Q: The target is a bacterial DNA-binding transcriptional regulator of the ArsR family.

Target sequence: MEARPSELDKVFKALADPGRRRLLDQLHQDNGQTLSALCEHMDMTRQAVTQHLQLLEDANLVAVVWQGREKLHYLNPVPLHEIHARWISKFERKRLGVLRDLKLKLEGDGDEKT

Starting antibody Fv, with each chain numbered sequentially: VH: QVQLQESGPGLVKPSETLSLTCTVSGFSISSYNLHWVRQAPGKGLEWLGVIDVEGSTYYNTPFTSRLTISVDTSKNQFSLKLSSVTAADTAVYYCARNDDTYLGHWGQGTLVTVSS VL: EIVLTQSPDFQSVTPKEKVTITCRASQSVFKFLHWYQQKPDQSPKLLIKHASELQSGIPSRFSGSGSGTDFTLTINSLEAEDAATYYCQQAFNFQWTFGQGTKLEIK

Folding the sequences together gives this model.
């Protein structure tokens, strides 16, 4: 819910890497995997996957679930939802407002609603 | 067969360190993730932290600077240390074993009172 | 932090009545929500795991339902021994949390 600029920067930085995006895609397809299971789907070393997972965890894009002795990694969509709510939805409202204002100017002093 | 038992001082002075030990039987502590949970009198349950089978610790955010969880595999014990305690740390402290994604086995709990 | 909000905080109930307790999560916890019962001066006891799976040894009058953010614990025919405090707990992220508890008393 609370999204400070530095925490949002972590999310954008975490998403800026193709390998980390592939890890998120893998978790989306088959959520709740161990490090070893994720490594079987990646063309990178175990050390690299571990480092990528740490960055994704720090950005809150990956959540940890302890199942017995297993450490499972889950895609956590909350930071993506916050980006959508903050910018994508906001820009859509502004864009629609601009289009409405342009329509009103072209049609004179219109009271039309779209 | 599976048992967990908390032990330690029932009274701790403010600003000192609360130290508890959980002794387990019927399983090896090296095979399960192990948790501490507390409950202030008349209040709800509060998760404190976990130590995993690889020895990594994860603490509830308000406690990250004061809490230490450790394990002694040779004694089949794991421990809690909470530094700089205040009256707000008065609670019943439980140790518990991670079964699947939940806590299926709990100790009896031990009351620790922080008072001058 | 994932906040779990239970409702009600307290309820006084007549034996044999149906009781419903709700737990709402501040974000999806998928199926990683569990229910515990705690009687006075006792440790918590697991009742329902993964939202709806009855723990071994728990009477069938207890049931759970829900997923994602909205979960319900139901006691279909309350017995005197069910007087206790009930907690939901989520295990989706490393920082586990409990609901604030629902205390049931028998009239």
């Amino acid at each position: 819910m609370e999204a400070r600029p530095s925490e949002l920067d972590k999310v954008f930085k975490a998403l800026a890497d193709p390998g980390r995006r592939r890890l998120l895609d893998q978790l989306h397809q088959d959520n709740g995997q161990t490090l070893s299971a994720l490594c079987e789907h990646m063309d990178m070393t175990r050390q690299a996957v571990t480092q990528h997972l740490q960055l994704l965890e720090d950005a809150n894009l990956v959540a940890v679930v302890w199942q017995g002795r297993e450490k499972l990694h889950y895609l956590n969509p909350v930071p993506l939802h916050e980006i959508h709510a903050r910018w994508i939805s906001k820009f859509e409202r502004k864009r629609l407002g601009v289009l409405r204002d342009l329509k009103l100017k072209l049609e004179g002093d219109g009271d039309e609603k779209t | 067969q599976v048992q967990l038992q908390e032990s330690g001082p029932g009274l701790v002075k403010p600003s000192e360190t609360l130290s508890l030990t959980c002794t387990v039987s019927g399983f090896s502590i090296s095979s399960y993730n192990l948790h501490w949970v507390r409950q202030a009198p008349g209040k709800g349950l509060e998760w404190l932290g976990v130590i995993d089978v690889e020895g990594s610790t994860y603490y509830n955010t308000p406690f990250t600077s004061r809490l230490t969880i450790s394990v002694d595999t040779s004694k089949n014990q794991f421990s809690l240390k909470l530094s700089s305690v205040t009256a707000a740390d008065t609670a019943v402290y439980y140790c518990a074993r991670n079964d699947d994604t939940y806590l299926g086995h709990w100790g009896q709990g031990t009351l620790v009172t922080v008072s001058s | 932090e994932i906040v779990l909000t239970q409702s009600p905080d307290f309820q006084s109930v007549t034996p044999k009545e149906k009781v419903t307790i709700t737990c709402r999560a501040s974000q999806s916890v998928f199926k990683f929500l569990h229910w515990y019962q705690q009687k006075p001066d006792q440790s918590p006891k697991l009742l329902i795991k993964h939202a709806s799976e009855l723990q071994s040894g728990i009477p069938s009058r207890f049931s759970g339902s829900g997923s994602g953010t909205d979960f319900t614990l139901t006691i279909n025919s309350l017995e005197a021994e069910d007087a206790a405090t009930y907690y939901c707990q989520q295990a989706f992220n490393f920082q586990w949390t409990f609901g604030q508890g629902t205390k049931l008393e028998i009239k």

A: All structures and binding effects here are computed estimates that have not been tested experimentally.

Q: What would you expect heavy T101S to do to the strength of binding, if anything?

A: Probably weaken it. In CDR-H3, heavy T101 rests against V65 and Q67 on a target strand. Serine trades those contacts for hydrogen bonds to the backbone of target W66, and nearby contacts shift, with heavy V50 leaving target W66 and heavy V53 leaving target R69. The threonine methyl group may help seat the loop in a way that extra hydrogen bonds cannot replace.

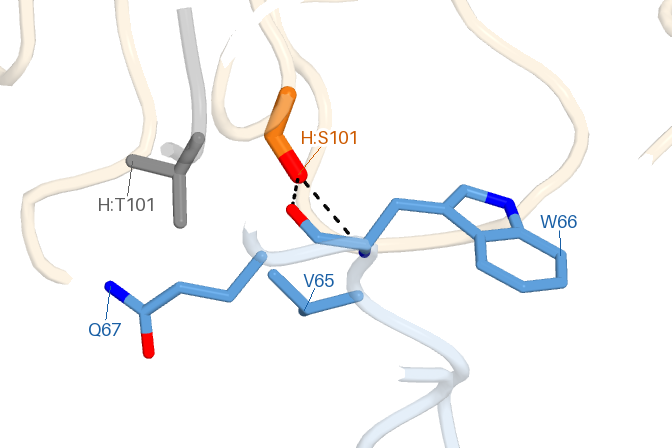
Heavy T101S is shown with the old side chain in gray, the new one in orange, and target V65, W66 and Q67 in blue. Each close-up shows one of several predicted models, with close polar atoms joined by dashes; the text counts only contacts that most of the models share.

Q: Is the light N93F variant a stronger or weaker binder than the starting design?

A: Weaker, by prediction, so the starting design remains the template for further substitutions. Light N93 in CDR-L3 lies against target A63, whereas phenylalanine meets target N76 instead. The larger ring apparently gains too little there to make up for leaving A63.

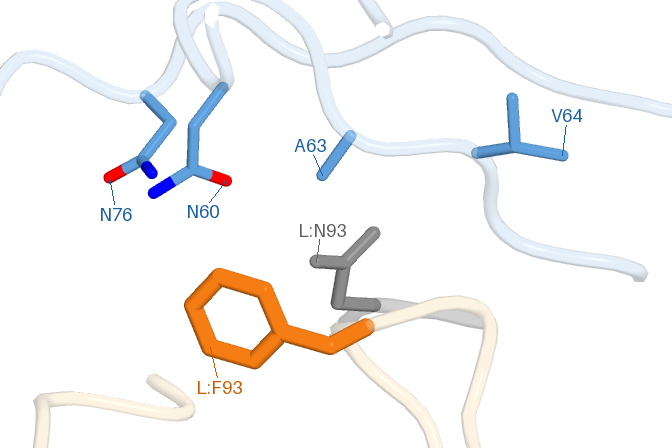
Light N93F is shown beside target N60, A63, V64 and N76.

Q: I'm deciding whether to order light F92Y. Does it bind better or worse than the template?

A: Far worse; predicted binding drops sharply. Light F92 in CDR-L3 nestles among target A63, Y74 and N76. Tyrosine adds only a hydroxyl, yet the variant cannot be placed reliably on the target. The site may lack room or a hydrogen-bond partner for that group.

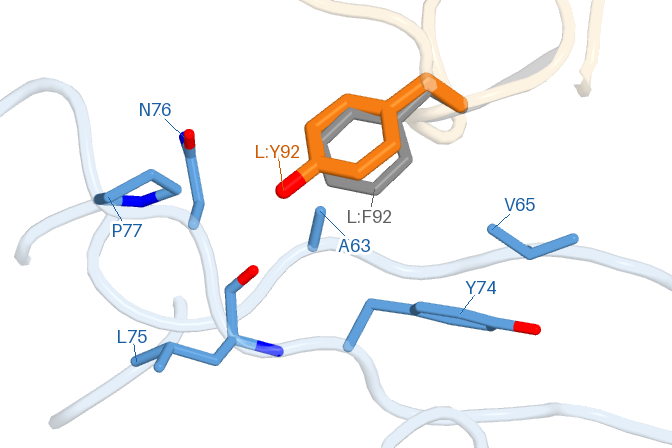
Light F92Y is laid onto the template's pose, near target A63, Y74 and N76.

Q: What effect would you expect from heavy N98W?

A: Probably much weaker binding. Heavy N98 in CDR-H3 only grazes target W66 and G68, and the tryptophan variant has no dependable bound arrangement. Sparse contact need not mean spare room: a bulky ring here might crowd the target or distort the antibody's own loop.

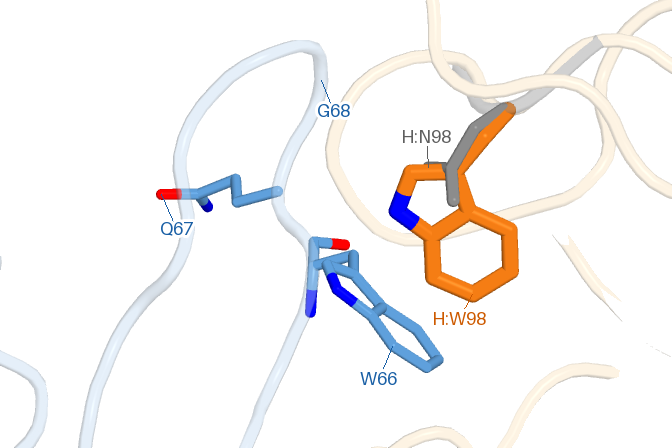
Heavy N98W is overlaid on the template's pose beside target W66, Q67 and G68.

Q: Is heavy V50W stronger or weaker than the template?

A: Much weaker, according to the prediction. Heavy V50 in CDR-H2 touches target W66, as do heavy Y58, light F94 and light W96. With tryptophan, the model settles on no convincing complex. A plausible reason is that the new ring takes space that target W66 needs.

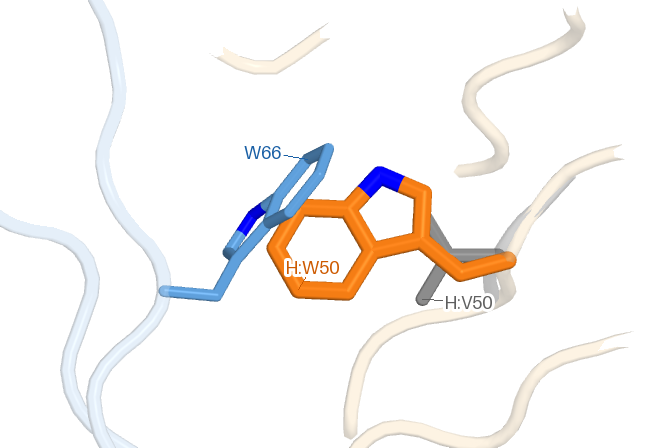
Heavy V50W is superimposed on the template's pose with target W66.

Q: If I order light N93L, should I expect better or worse binding?

A: Worse; modeled binding drops. Leucine gives up the asparagine's close contact with target A63 and merely brushes target N60, A63, V64 and N76. Both hydrophobic replacements fall short, suggesting that this CDR-L3 position is better served by the small, polar asparagine.

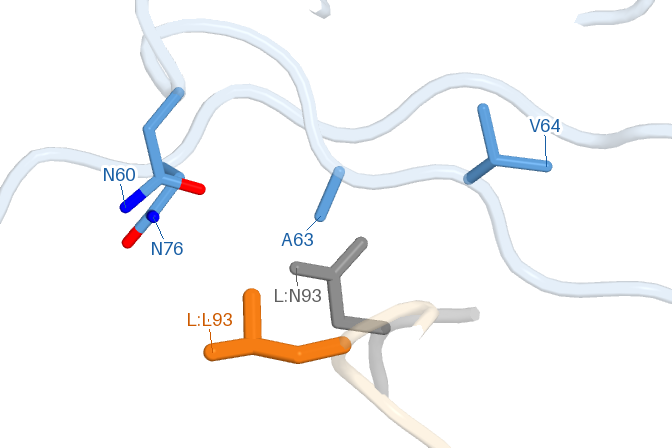
Light N93L appears with target N60, A63, V64 and N76.

Q: What would light W96Y do to binding, if anything?

A: Probably weaken it greatly. Light W96 in CDR-L3 presses against target W66, and the tyrosine variant yields no trustworthy placement from which to read new contacts. The broad indole may form a wall beside target W66 that a smaller aromatic ring cannot supply.

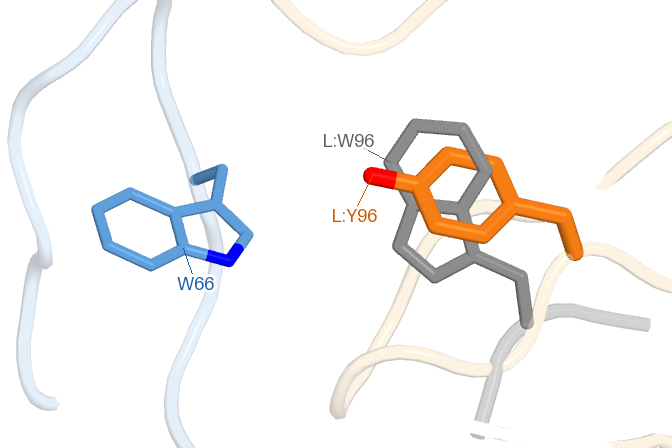
Light W96Y is shown next to target W66.

Q: Does light F94Q make a stronger or weaker binder than the template?

A: Stronger, by prediction, and this variant becomes the template. Light F94 in CDR-L3 contacts target W66 and shares a backbone hydrogen bond with target V64. Glutamine lies against both residues without that bond. Heavy H35 also comes into contact with target W66, while heavy N33 loses its hydrogen bond to the backbone of target G68. A flexible, polar side chain may fit this strand more comfortably, though the contacts alone do not settle the reason.

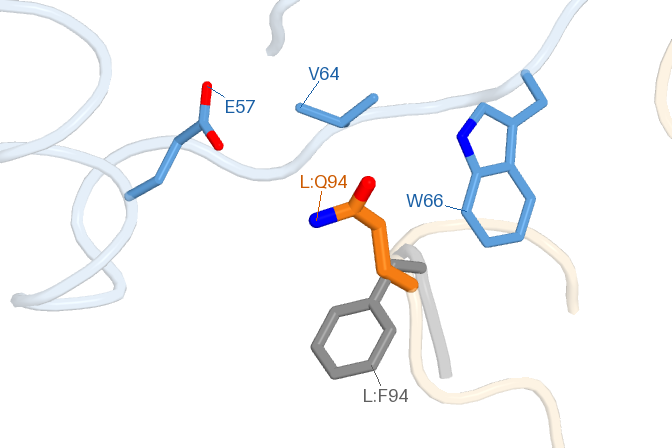
Light F94Q is shown with target E57, V64 and W66.

Q: I'm considering light Q94I. Does it bind better or worse than the new template?

A: Worse; predicted binding falls, so glutamine stays. Isoleucine keeps the contact with target V64 but loses target W66, perhaps because it is shorter and branches near the backbone. With glutamine ahead of both phenylalanine and isoleucine, hydrophobicity alone does not seem to be what this position needs.

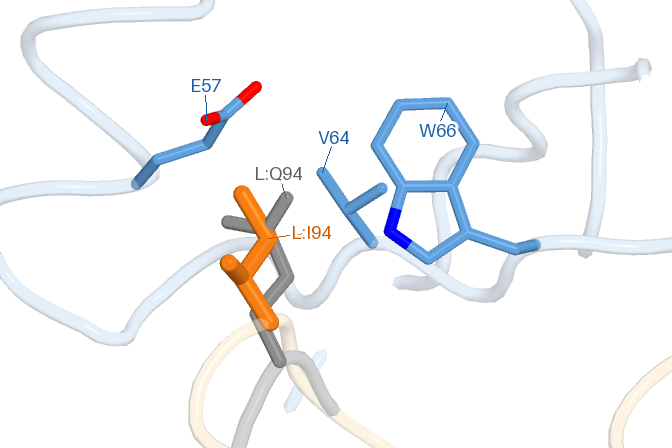
Light Q94I appears beside target E57, V64 and W66.

Q: How would you expect heavy D100S to affect binding?

A: It probably weakens it. Heavy D100 in CDR-H3 hydrogen-bonds to target Q67 and pairs its backbone with that of target G68. Serine preserves both interactions, so the contacts do not explain the decline. Aspartate's negative charge might be useful near target R69 and K71.

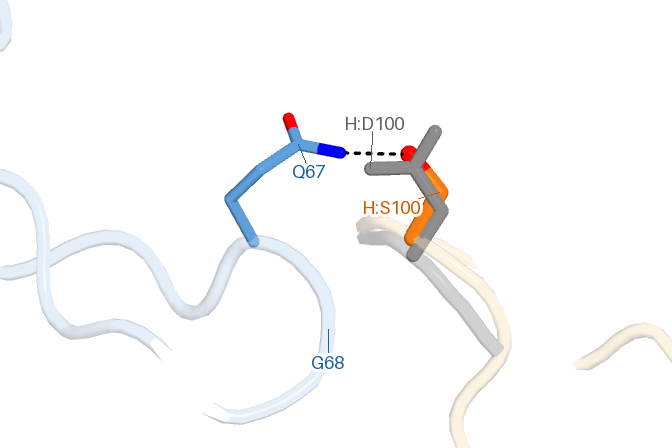
Heavy D100S is shown with target Q67 and G68.

Q: Is the heavy V50G variant stronger or weaker than the template?

A: Weaker in the model. Glycine removes the side chain that meets target W66 and makes no lasting contact of its own. Heavy N33 picks up target W66 and regains its bond to the target G68 backbone, but that does not compensate. Since tryptophan also does poorly at heavy position 50, a modest hydrophobic side chain seems to fit the space.

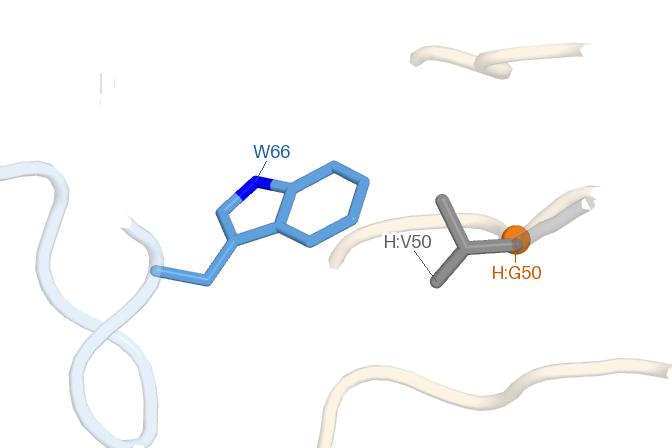
Heavy V50G is shown beside target W66.

Q: Suppose I order heavy S31G. Does it bind better or worse?

A: Neither; predicted binding is about the same, and the template keeps serine. This CDR-H1 position only skims target R69 with either residue, so the serine hydroxyl probably contributes little to the interface.

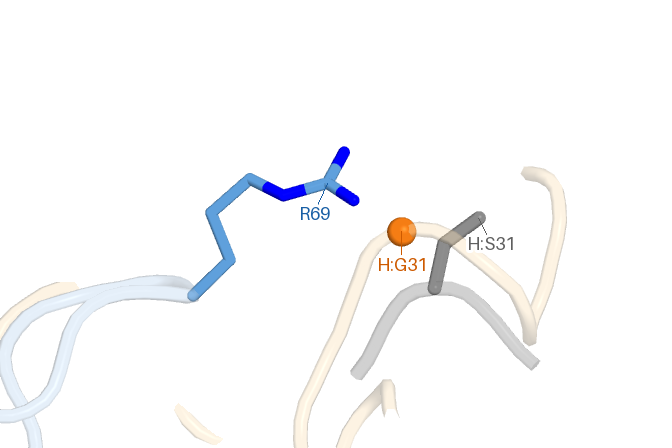
Heavy S31G appears near target R69.

Q: What do you expect from heavy D100H?

A: Probably weaker binding. Histidine retains the backbone hydrogen bond with target G68 but loses the bond to target Q67, while heavy N33 gains contact with target W66. The missing bond cannot explain the whole preference for aspartate, because serine keeps it and still falls behind. Both replacements remove a negative charge, which may be their shared cost.

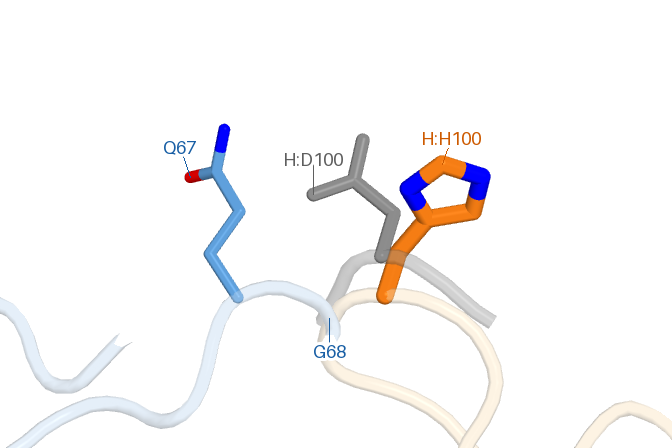
Heavy D100H is shown alongside target Q67 and G68.

Q: Is light F30L a stronger or weaker binder than the template?

A: Stronger, as modeled, and it joins light F94Q in the template. In CDR-L1, light F30 makes only glancing contact with target N31 and L75. Leucine instead settles against target Y74, which light F32 and F92 also touch. The smaller, branched side chain seems better shaped to extend that hydrophobic cluster.

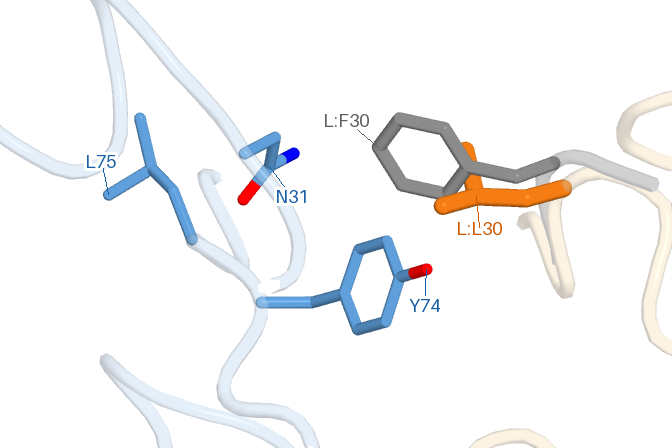
Light F30L is shown with target N31, Y74 and L75.

Q: I'm weighing an order for heavy V53W. Is its binding better or worse than the template's?

A: Neither; it is predicted to be about on par, so valine stays. Heavy V53 in CDR-H2 leans on R69 in a target loop. Tryptophan keeps that contact and adds a hydrogen bond to the same residue's backbone, but the template's salt bridge between heavy D52 and target K71 disappears. The gain and loss may roughly cancel.

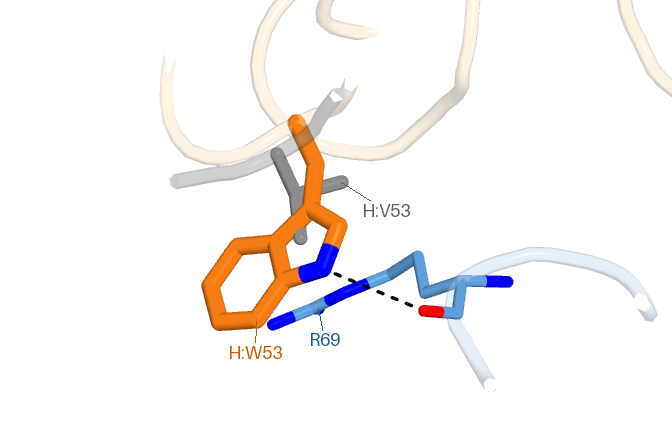
Heavy V53W is shown next to target R69.

Q: What would you expect heavy N33Y to do to binding?

A: Probably strengthen it, and the substitution is carried forward. Asparagine at this CDR-H1 position can hydrogen-bond to the backbone of target G68, though that bond comes and goes among variants. Tyrosine instead lies against target W66 and R69. Heavy Y58 gains packing against target K71 and light Q94 gains a hydrogen bond to target W66, while light Q27 loses contact with target V78. An aromatic ring suits both an indole and an arginine side chain, so bridging them may be worth more than an intermittent hydrogen bond.

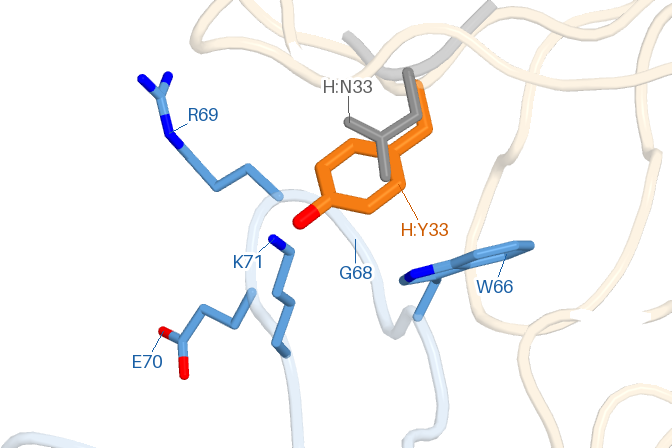
Heavy N33Y appears with target W66, G68, R69, E70 and K71.

Q: Which design comes out best overall?

A: The one combining heavy N33Y with light F30L/F94Q. It is predicted to bind far better than the starting design, with moderate confidence in the modeled interface.

Final sequence: VH: QVQLQESGPGLVKPSETLSLTCTVSGFSISSYYLHWVRQAPGKGLEWLGVIDVEGSTYYNTPFTSRLTISVDTSKNQFSLKLSSVTAADTAVYYCARNDDTYLGHWGQGTLVTVSS VL: EIVLTQSPDFQSVTPKEKVTITCRASQSVLKFLHWYQQKPDQSPKLLIKHASELQSGIPSRFSGSGSGTDFTLTINSLEAEDAATYYCQQAFNQQWTFGQGTKLEIK

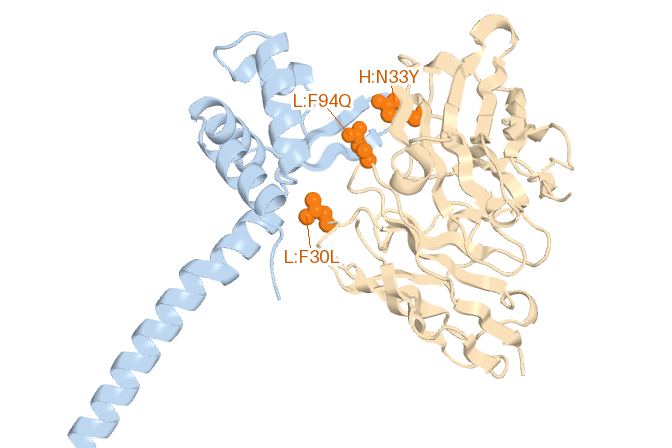
The whole final complex is shown with the target in pale blue, the binder in pale orange, and the side chains that differ from the start as orange spheres.

Q: What does this target want from a binder?

A: The predictions favor a close-fitting enclosure around target W66, built from heavy Y33, H35, W47, V50 and Y58 together with light Q94 and W96. Within it, they prefer an aromatic ring at heavy 33, a compact hydrophobic residue at heavy 50, a flexible amide at light 94 and tryptophan at light 96.

Around target Y74, they favor a hydrophobic patch of light L30, F32 and F92. Along target V65 to G68, they prefer threonine at heavy 101 and aspartate at heavy 100, while heavy D52 and Y58 supply polar partners for target K71.

The largest predicted penalties come from tryptophan at heavy 50 or 98 and from seemingly conservative tyrosines at light 92 or 96. Glycine at heavy 50 and large hydrophobic residues at light 93 are also disfavored. Heavy 31 and 53 tolerate the substitutions examined, with no clear gain in predicted binding.